# Side-chain swaps in a minibinder against a nucleotidyltransferase domain

A surface that is greasy at one end and polar at the other asks two things of a binder: it must cover exposed hydrocarbon, and it must compensate any charges and amides that it deprives of water. The polymerase beta nucleotidyltransferase domain-containing protein from the Terrabacteria group presents such a site, approached here with a three-helix minibinder of 65 residues. Every structure and binding effect described below is a computational prediction, not a measurement.

Target sequence: MAVERTQLDDLVGKAVRLLRERIRVDAVFLFGSQVTGETHEHSDLDIAIFSREADQLGLIGRMKLGARLQQACGDIIEPHFFPAWALEDPPRGSLAEHVIKTGRRMA

Starting binder: MSGEEIEIIVFREALKVYSMARKIKNRRKRKKAINMFIYVLDEGEDNPEIMLAGLKRLLEIMRQQ

The predicted pose of the binder on its target:
């Protein structure tokens, strides 16, 4: 499902507020098809969350927080968690680098 | 069972359950499955064996539908 830009901003804003209730949020980017404008019926809303506290959650904790975002904001949301250091020094060729270069920073 | 082995098993089961829940086409059933997934993770937060048992039970329920 494609969404208008204003609706994207509102949805991401809600997601950021929920994230900040549980972890320090260093940055949030929107990336993928919703940023490139190549949307289609099955497009996800890819959000990248950079957080110094992501590692503390562990793999299960990140999965639970992602599920909570989907519960509250809609299951079109696809969260991706990254360590905060990747903001300043993303590995070459990584998804983090792609997100920073091509994504839209929302927080 | 070692702490590393149980953690890997729990992660694999959690990923399997979550992946299946997200693919449920009926919106209401999907929301219910995601809610149950969160509940199972909460109930087993401090005990990986409790979490694993809950994940296996939820997976069984989902497969019967």

The site is mostly helical. It runs from the target's hydrophobic Leu59, Ile60 and Met63, past Ala67 and the basic Lys64 and Arg68, to Gln70, Gln71 and the loop residue Asp75. The binder's first helix lies mainly over the hydrophobic end, while its second meets the charges and Gln71. Each trial modifies the best design so far, called the reference.

## Trial 1: Tyr18→His

As a variant of the starting design, Tyr18→His is a stronger predicted binder. Tyr18, on the binder's first helix, lies against target Met63 and Ala67 and hydrogen-bonds to Gln70. Histidine keeps the hydrogen bond but gives up that packing, and binder Arg22 gains a hydrogen bond to the backbone of target Asp75. The shorter ring may satisfy Gln70 while letting this end of the helix settle against the target's loop. His18 is carried forward.

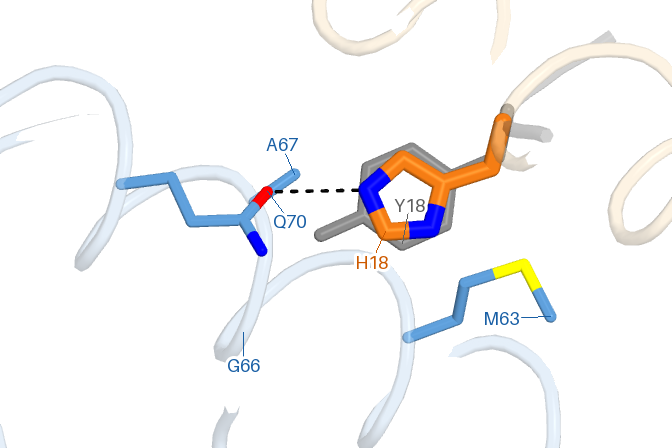
Tyr18→His beside target Met63, Gly66, Ala67 and Gln70, with the old side chain in gray, the new in orange and target residues in blue. In every panel, a dashed line is a polar contact in that particular model; the text goes by what most predictions agree on, which may be fewer bonds.

## Trial 2: Ile24→Leu and Asn35→Thr

With Ile24→Leu and Asn35→Thr, interaction with the target is predicted to be favoured. Binder position 24 sits in a loop and makes no lasting target contact in either form. On the second helix, threonine takes over asparagine's hydrogen bond to target Gln71, and elsewhere binder His18 comes to rest against Met63. A compact hydroxyl side chain appears to suit the glutamine amide, although the effects of the swaps cannot be separated. Both enter the reference.

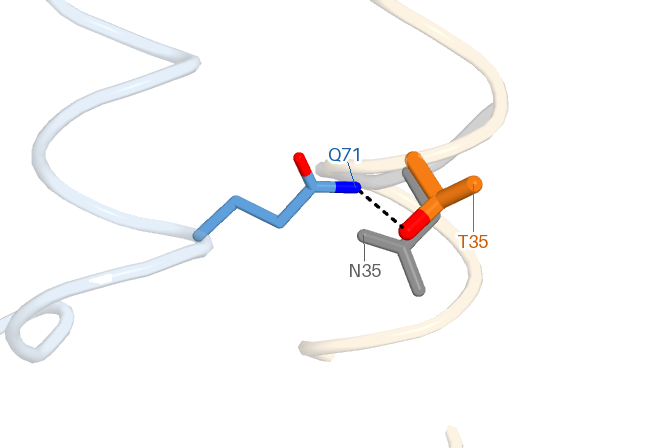
Asn35→Thr beside target Gln71.

## Trial 3: Ala14→Tyr and Ile34→His

Versus the reference, the variant with Ala14→Tyr and Ile34→His is expected to be much the weaker binder. On the first helix, Tyr14 touches target Met63, as alanine does. On the second, Ile34 only grazes Ala67, Gln71 and Asp75, whereas histidine lies against Gln70 and Asp75 and hydrogen-bonds to the former.

The binder also shifts. Its Glu7 reaches target Ile60, its Leu41 reaches Met63 and its His18 hydrogen-bonds to Glu78, but its Phe11 leaves Ile60 and Met63, and its Leu15 leaves Met63. The added bulk plausibly unseats the first helix, at a cost the new contacts do not repay. Neither swap is kept.

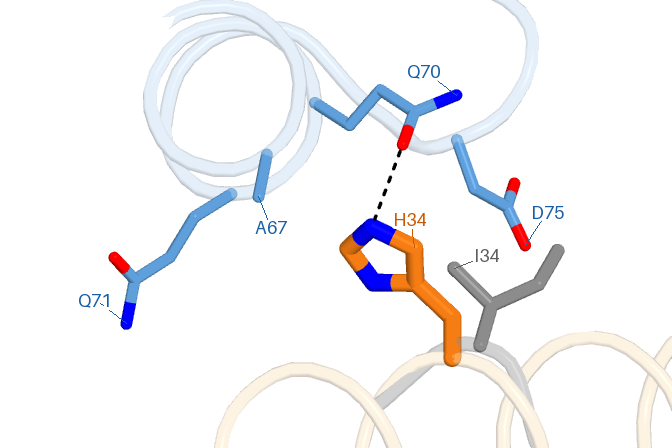
Ile34→His, with the old binder laid onto the new pose, near target Ala67, Gln70, Gln71 and Asp75.

## Trial 4: Phe11→Glu and Leu59→Gly

After Phe11→Glu and Leu59→Gly in the binder, the computed affinity is higher. Phe11, on the first helix, covers target Leu59, Ile60 and Met63. Glutamate retains Leu59 and Ile60, and binder Leu15 now also reaches target Leu59. The binder's own position 59, on the third helix, has no stable target contact before or after.

Glutamate is an unexpected partner for a hydrophobic patch, but its methylene groups may cover the edge while its carboxylate stays in water. The contacts do not clearly explain the gain or assign it to one swap. Both are carried forward.

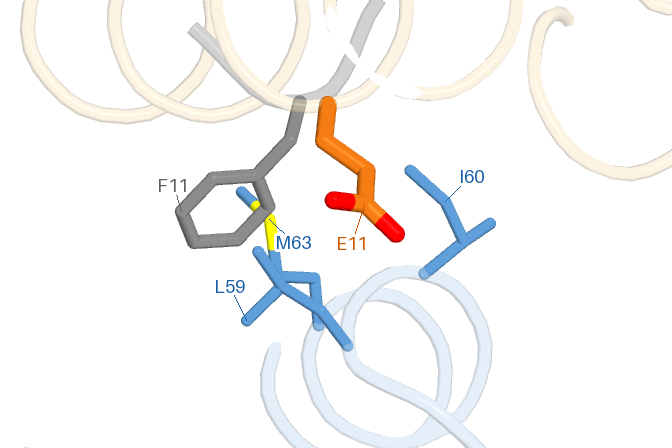
Phe11→Glu beside target Leu59, Ile60 and Met63.

## Trial 5: Arg22→Tyr and Glu45→Lys

Together, Arg22→Tyr and Glu45→Lys push predicted binding sharply downward. In the reference, first-helix Arg22 forms salt bridges with target Asp44 and Glu78, leans on Gln70 and hydrogen-bonds to the backbone of Asp75 and Ile77. Glu45, in a binder loop, pairs with target Lys64. The variant cannot be placed reliably on the target, so its contacts are unknown. Charge reversal beside Lys64 is a plausible cause, though the tyrosine may contribute. The reference stands.

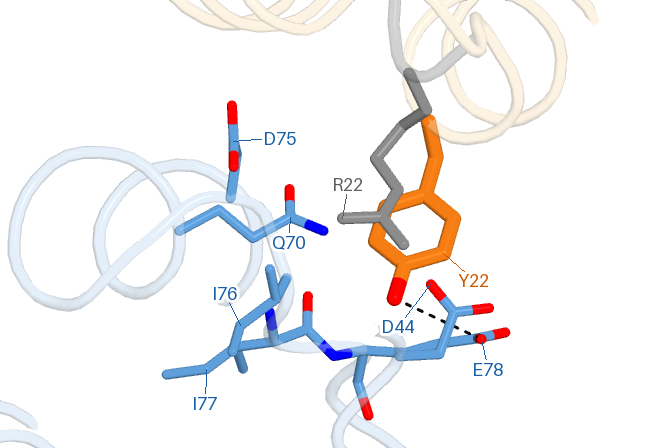
Arg22→Tyr with target Asp44, Gln70, Asp75, Ile76, Ile77 and Glu78.

## Trial 6: Val10→Trp and Thr35→Ala

The variant carrying Val10→Trp and Thr35→Ala is modelled as a far weaker binder than the reference. Val10, on the first helix, merely brushes target Ile60, while tryptophan lies across Leu59 and Ile60. Binder Leu41 gains contact with Met63, but Glu11 loses target Ile60, Leu15 loses Leu59 and His18 loses Met63. Ala35, lacking a hydroxyl, forfeits the hydrogen bond to Gln71. Crowding by the indole, the missing bond or both could be responsible, and the pair is discarded.

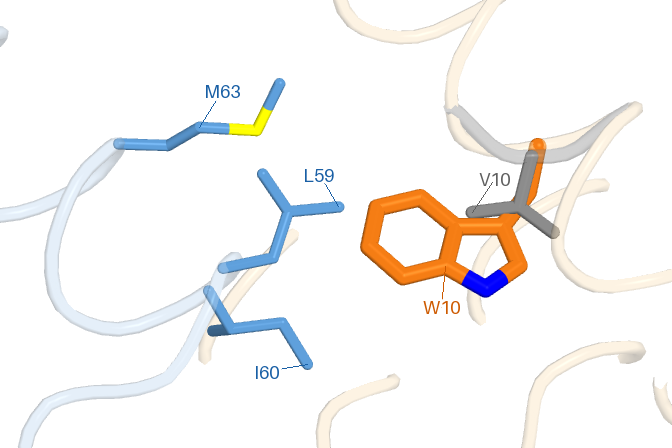
Val10→Trp, with the old binder laid onto the new pose, near target Leu59, Ile60 and Met63.

## Trial 7: Ile34→Tyr and Ile38→Met

With Ile34→Tyr and Ile38→Met, interaction is predicted to be strongly disfavoured. These isoleucines lie a turn apart on the second helix. In the reference, Ile34 meets target Ala67 and Gln70, and Ile38 meets Ala67, Arg68 and Gln71. No dependable bound arrangement emerges for the variant. The small Ala67 probably allows a close approach that longer side chains would obstruct. Both isoleucines stay.

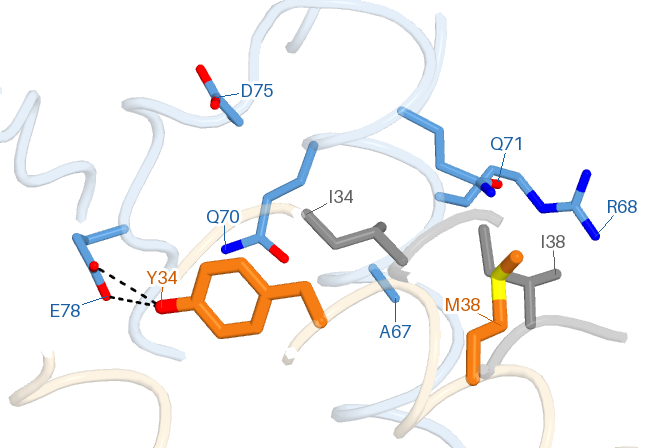
Ile34→Tyr and Ile38→Met with target Ala67, Arg68, Gln70, Gln71, Asp75 and Glu78.

## Trial 8: Glu11→Tyr and Asp42→Glu

Against the reference, the variant with Glu11→Tyr and Asp42→Glu is expected to be the weaker binder. Tyr11 adds target Met63 to Leu59 and Ile60, recreating the original phenylalanine's contacts, and binder Leu15 loses target Leu59. On the second helix, Asp42 forms salt bridges with Lys64 and Arg68, whereas glutamate holds only Arg68. The extra methylene may misplace the carboxylate, and a ring at position 11 may hinder Leu15. Neither swap is retained.

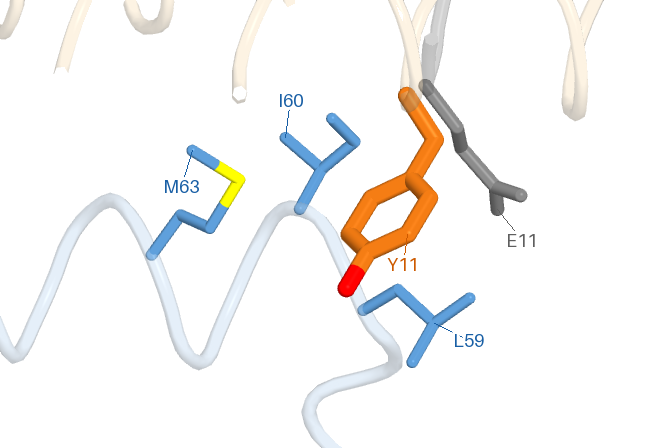
Glu11→Tyr beside target Leu59, Ile60 and Met63.

## Trial 9: Leu15→Ile and Arg22→Leu

After Leu15→Ile and Arg22→Leu, both on the first helix, the predicted affinity is higher. Ile15 preserves leucine's contacts with target Leu59 and Met63. Leu22 abandons arginine's salt bridges and backbone hydrogen bonds, only skimming Gln70 and Asp75, while binder Ile34 gains packing against Gln71 and Asp75.

Exposed salt bridges often yield little net energy, because forming them strips away water and immobilises flexible side chains. That may be why arginine is dispensable here, although either swap could supply the gain. Both join the reference.

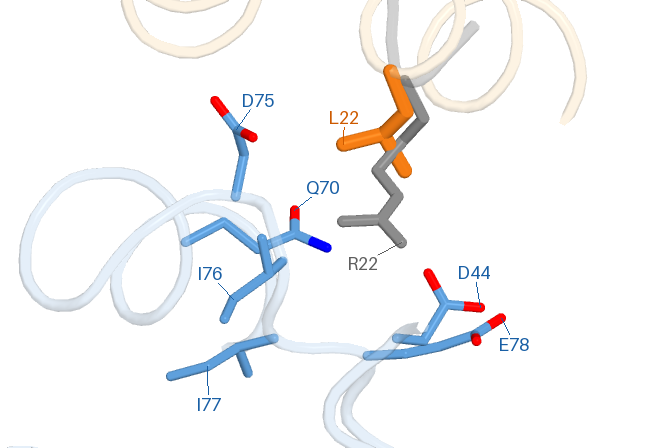
Arg22→Leu with target Asp44, Gln70, Asp75, Ile76, Ile77 and Glu78.

## Trial 10: Lys16→Arg and Gln64→Ala

In effect, Lys16→Arg and Gln64→Ala move predicted binding in neither direction. These binder positions, on the first and third helices, make no persistent target contact with either the old or the new side chains, which probably explains the indifference. The reference is unchanged.

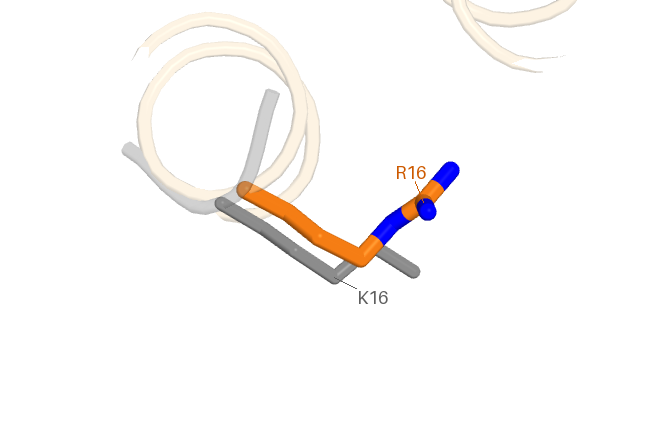
Lys16→Arg, with no target residue close enough to draw.

## Trial 11: Lys16→Arg

On its own, Lys16→Arg gives a binder predicted to be about as effective as the reference. The swap conserves a positive charge outside the interface. Its neutrality suggests that the preceding pair conceals no opposing effects. Lys16 stays.

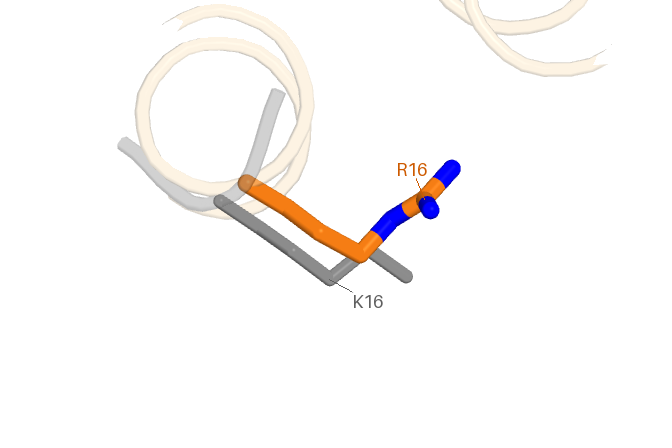
Lys16→Arg as a single swap, with no target residue near enough to show.

## Trial 12: Ile50→Leu and Lys56→Arg

With Ile50→Leu and Lys56→Arg, the modelled interaction is essentially unaffected. Both swaps lie on the third helix and preserve chemical character, one hydrophobic and one basic. Neither position engages the target steadily before or after, and neither swap is adopted.

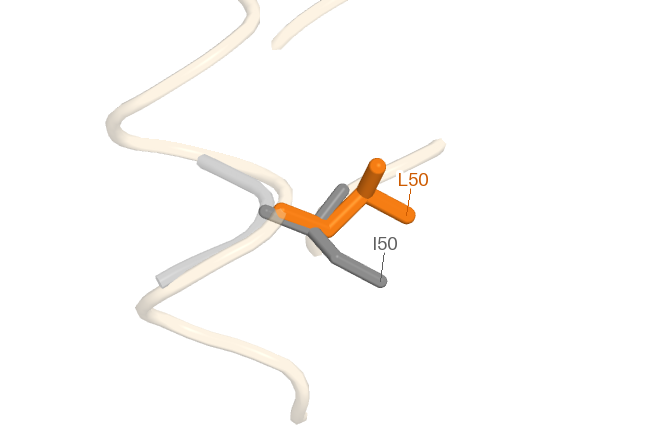
Ile50→Leu, with no target residue within drawing range.

## Trial 13: Glu11→Arg and Ile15→Leu

Versus the reference, the variant with Glu11→Arg and Ile15→Leu is predicted to be by far the weaker binder. Arg11 keeps target Leu59 but loses Ile60, and Leu15 keeps Met63 but loses Leu59, so the first helix covers less of the hydrophobic patch. Leucine serves at position 15 in earlier references, which casts suspicion on arginine, perhaps because it brings positive charge towards a helix bearing Lys64 and Arg68. The trial does not isolate it, however, and both swaps are dropped.

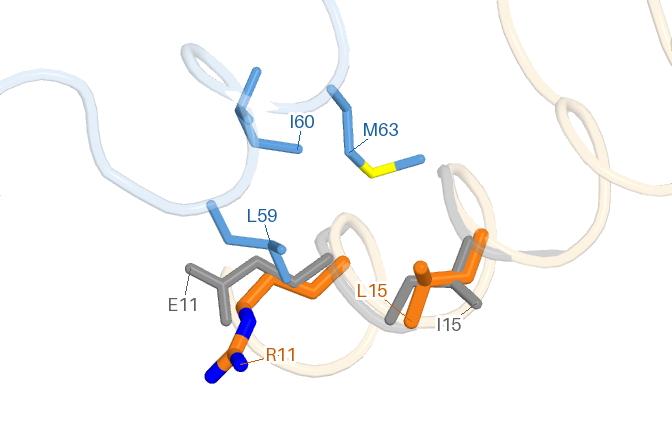
Glu11→Arg and Ile15→Leu beside target Leu59, Ile60 and Met63.

## Trial 14: Arg12→Ala and Met20→Ala

After Arg12→Ala and Met20→Ala, the computed affinity is about the same. Neither first-helix position holds the target, whether its side chain is long or short. Binder Ile15 loses target Leu59 at no evident cost, which suggests that this contact alone is not decisive. The reference is retained.

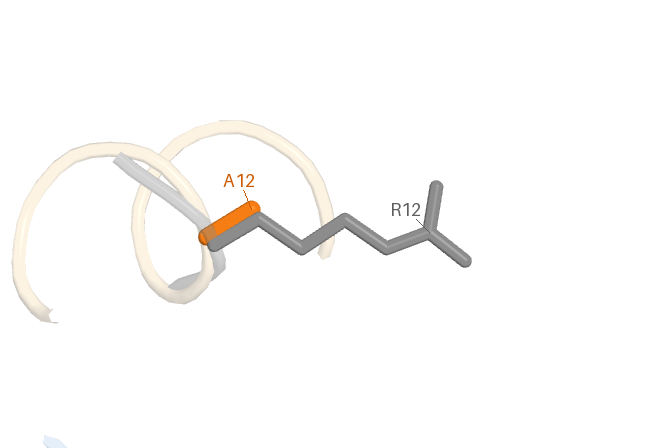
Arg12→Ala, with no target residue close enough to appear.

## Trial 15: Thr35→Asp and Phe37→Ile

Together, Thr35→Asp and Phe37→Ile drive predicted binding steeply downward. On the reference's second helix, Thr35 hydrogen-bonds to target Gln71 and Phe37 spans Met63 and Ala67. The variant's placement is too uncertain for its contacts to be read. Isoleucine may lack the ring's reach, while aspartate is costly to desolvate and tends to destabilise the middle of a helix. Neither is carried forward.

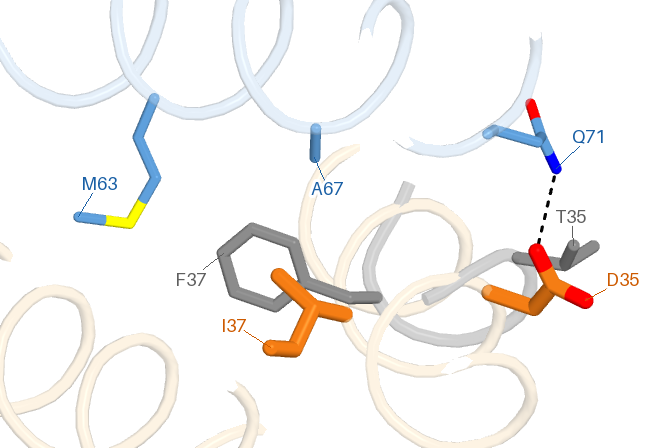
Thr35→Asp and Phe37→Ile with target Met63, Ala67 and Gln71.

## Trial 16: Gly3→Pro and Arg27→Ala

The variant carrying Gly3→Pro and Arg27→Ala is expected to bind about as well as the reference. These positions, near the starts of the first and second helices, have no sustained target contact in either form. Proline is often tolerated in a helix's opening turn. Binder Ile15 again releases target Leu59 without apparent penalty. The swaps are not kept.

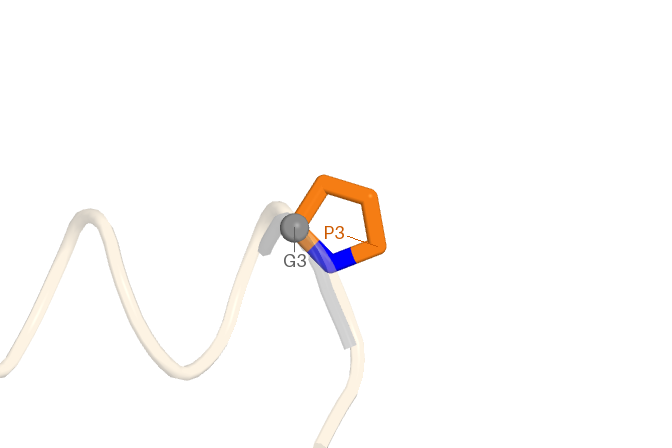
Gly3→Pro, with no target residue near enough to draw.

## Trial 17: Arg27→Ala

With Arg27→Ala alone, interaction is predicted to be largely unaffected. Neither side chain makes lasting contact with the target, so this positive charge appears to contribute little to recognition. The reference keeps Arg27.

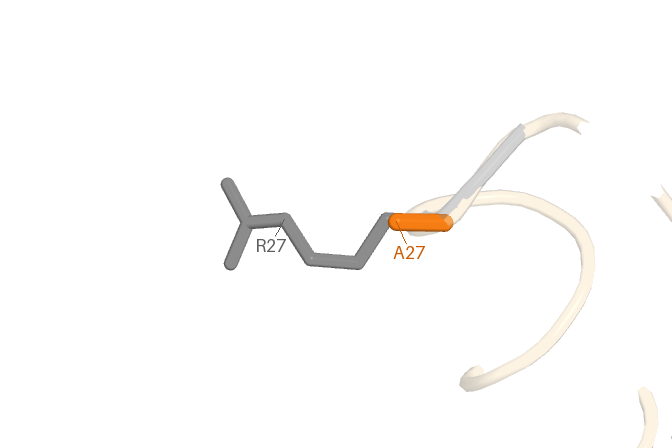
Arg27→Ala, with no target residue close enough to show.

## The resulting design

The best design is that of trial 9, combining Phe11→Glu, Leu15→Ile, Tyr18→His, Arg22→Leu, Ile24→Leu, Asn35→Thr and Leu59→Gly. It is predicted to bind far better than the starting design, and its interface is modelled with confidence.

Final binder: MSGEEIEIIVEREAIKVHSMALKLKNRRKRKKAITMFIYVLDEGEDNPEIMLAGLKRLGEIMRQQ

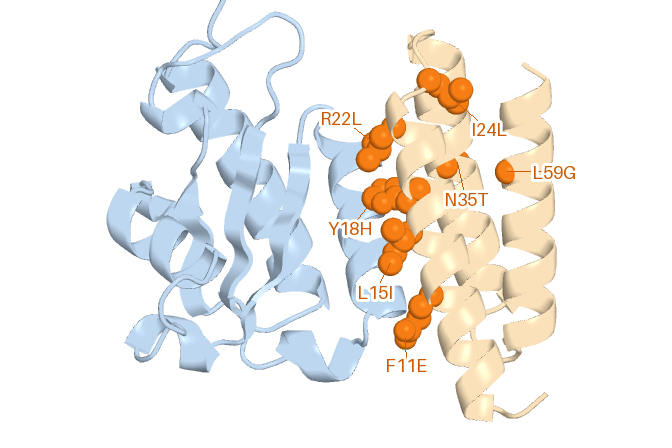
The final complex, with the target in pale blue, the binder in pale orange and side chains that differ from the start as orange spheres.

## What this target asks of a binder

The predictions favour close hydrophobic cover of target Leu59, Ile60, Met63 and Ala67. Binder Ala14, Ile15, Ile34, Phe37 and Ile38 supply it, together with Leu41 and Met51, which no trial varies. At the edge of this patch, designs with glutamate at position 11 fare better than those with phenylalanine, tyrosine or arginine, although every comparison includes a second swap.

On the polar side, they favour compact hydrogen-bonding groups: binder His18 for target Gln70, the only improvement traced to a single swap, and Thr35 for Gln71. The favoured designs also keep complementary charges, with binder Asp42 facing Lys64 and Arg68, Glu45 facing Lys64, and the untested Arg30 facing Asp75. Salt bridges from position 22 are not required, and the swaps tried at binder positions 3, 12, 16, 20, 27, 50, 56 and 64 make little predicted difference.

With the caution due to paired swaps, the predictions argue against aromatic bulk at binder positions 10, 14, 22 and 34, positive charge at 11 or 45, longer side chains at 38 or 42, alanine or aspartate at 35, and loss of the ring at 37. They favour side chains that fit without disturbing their neighbours' hold on the hydrophobic patch.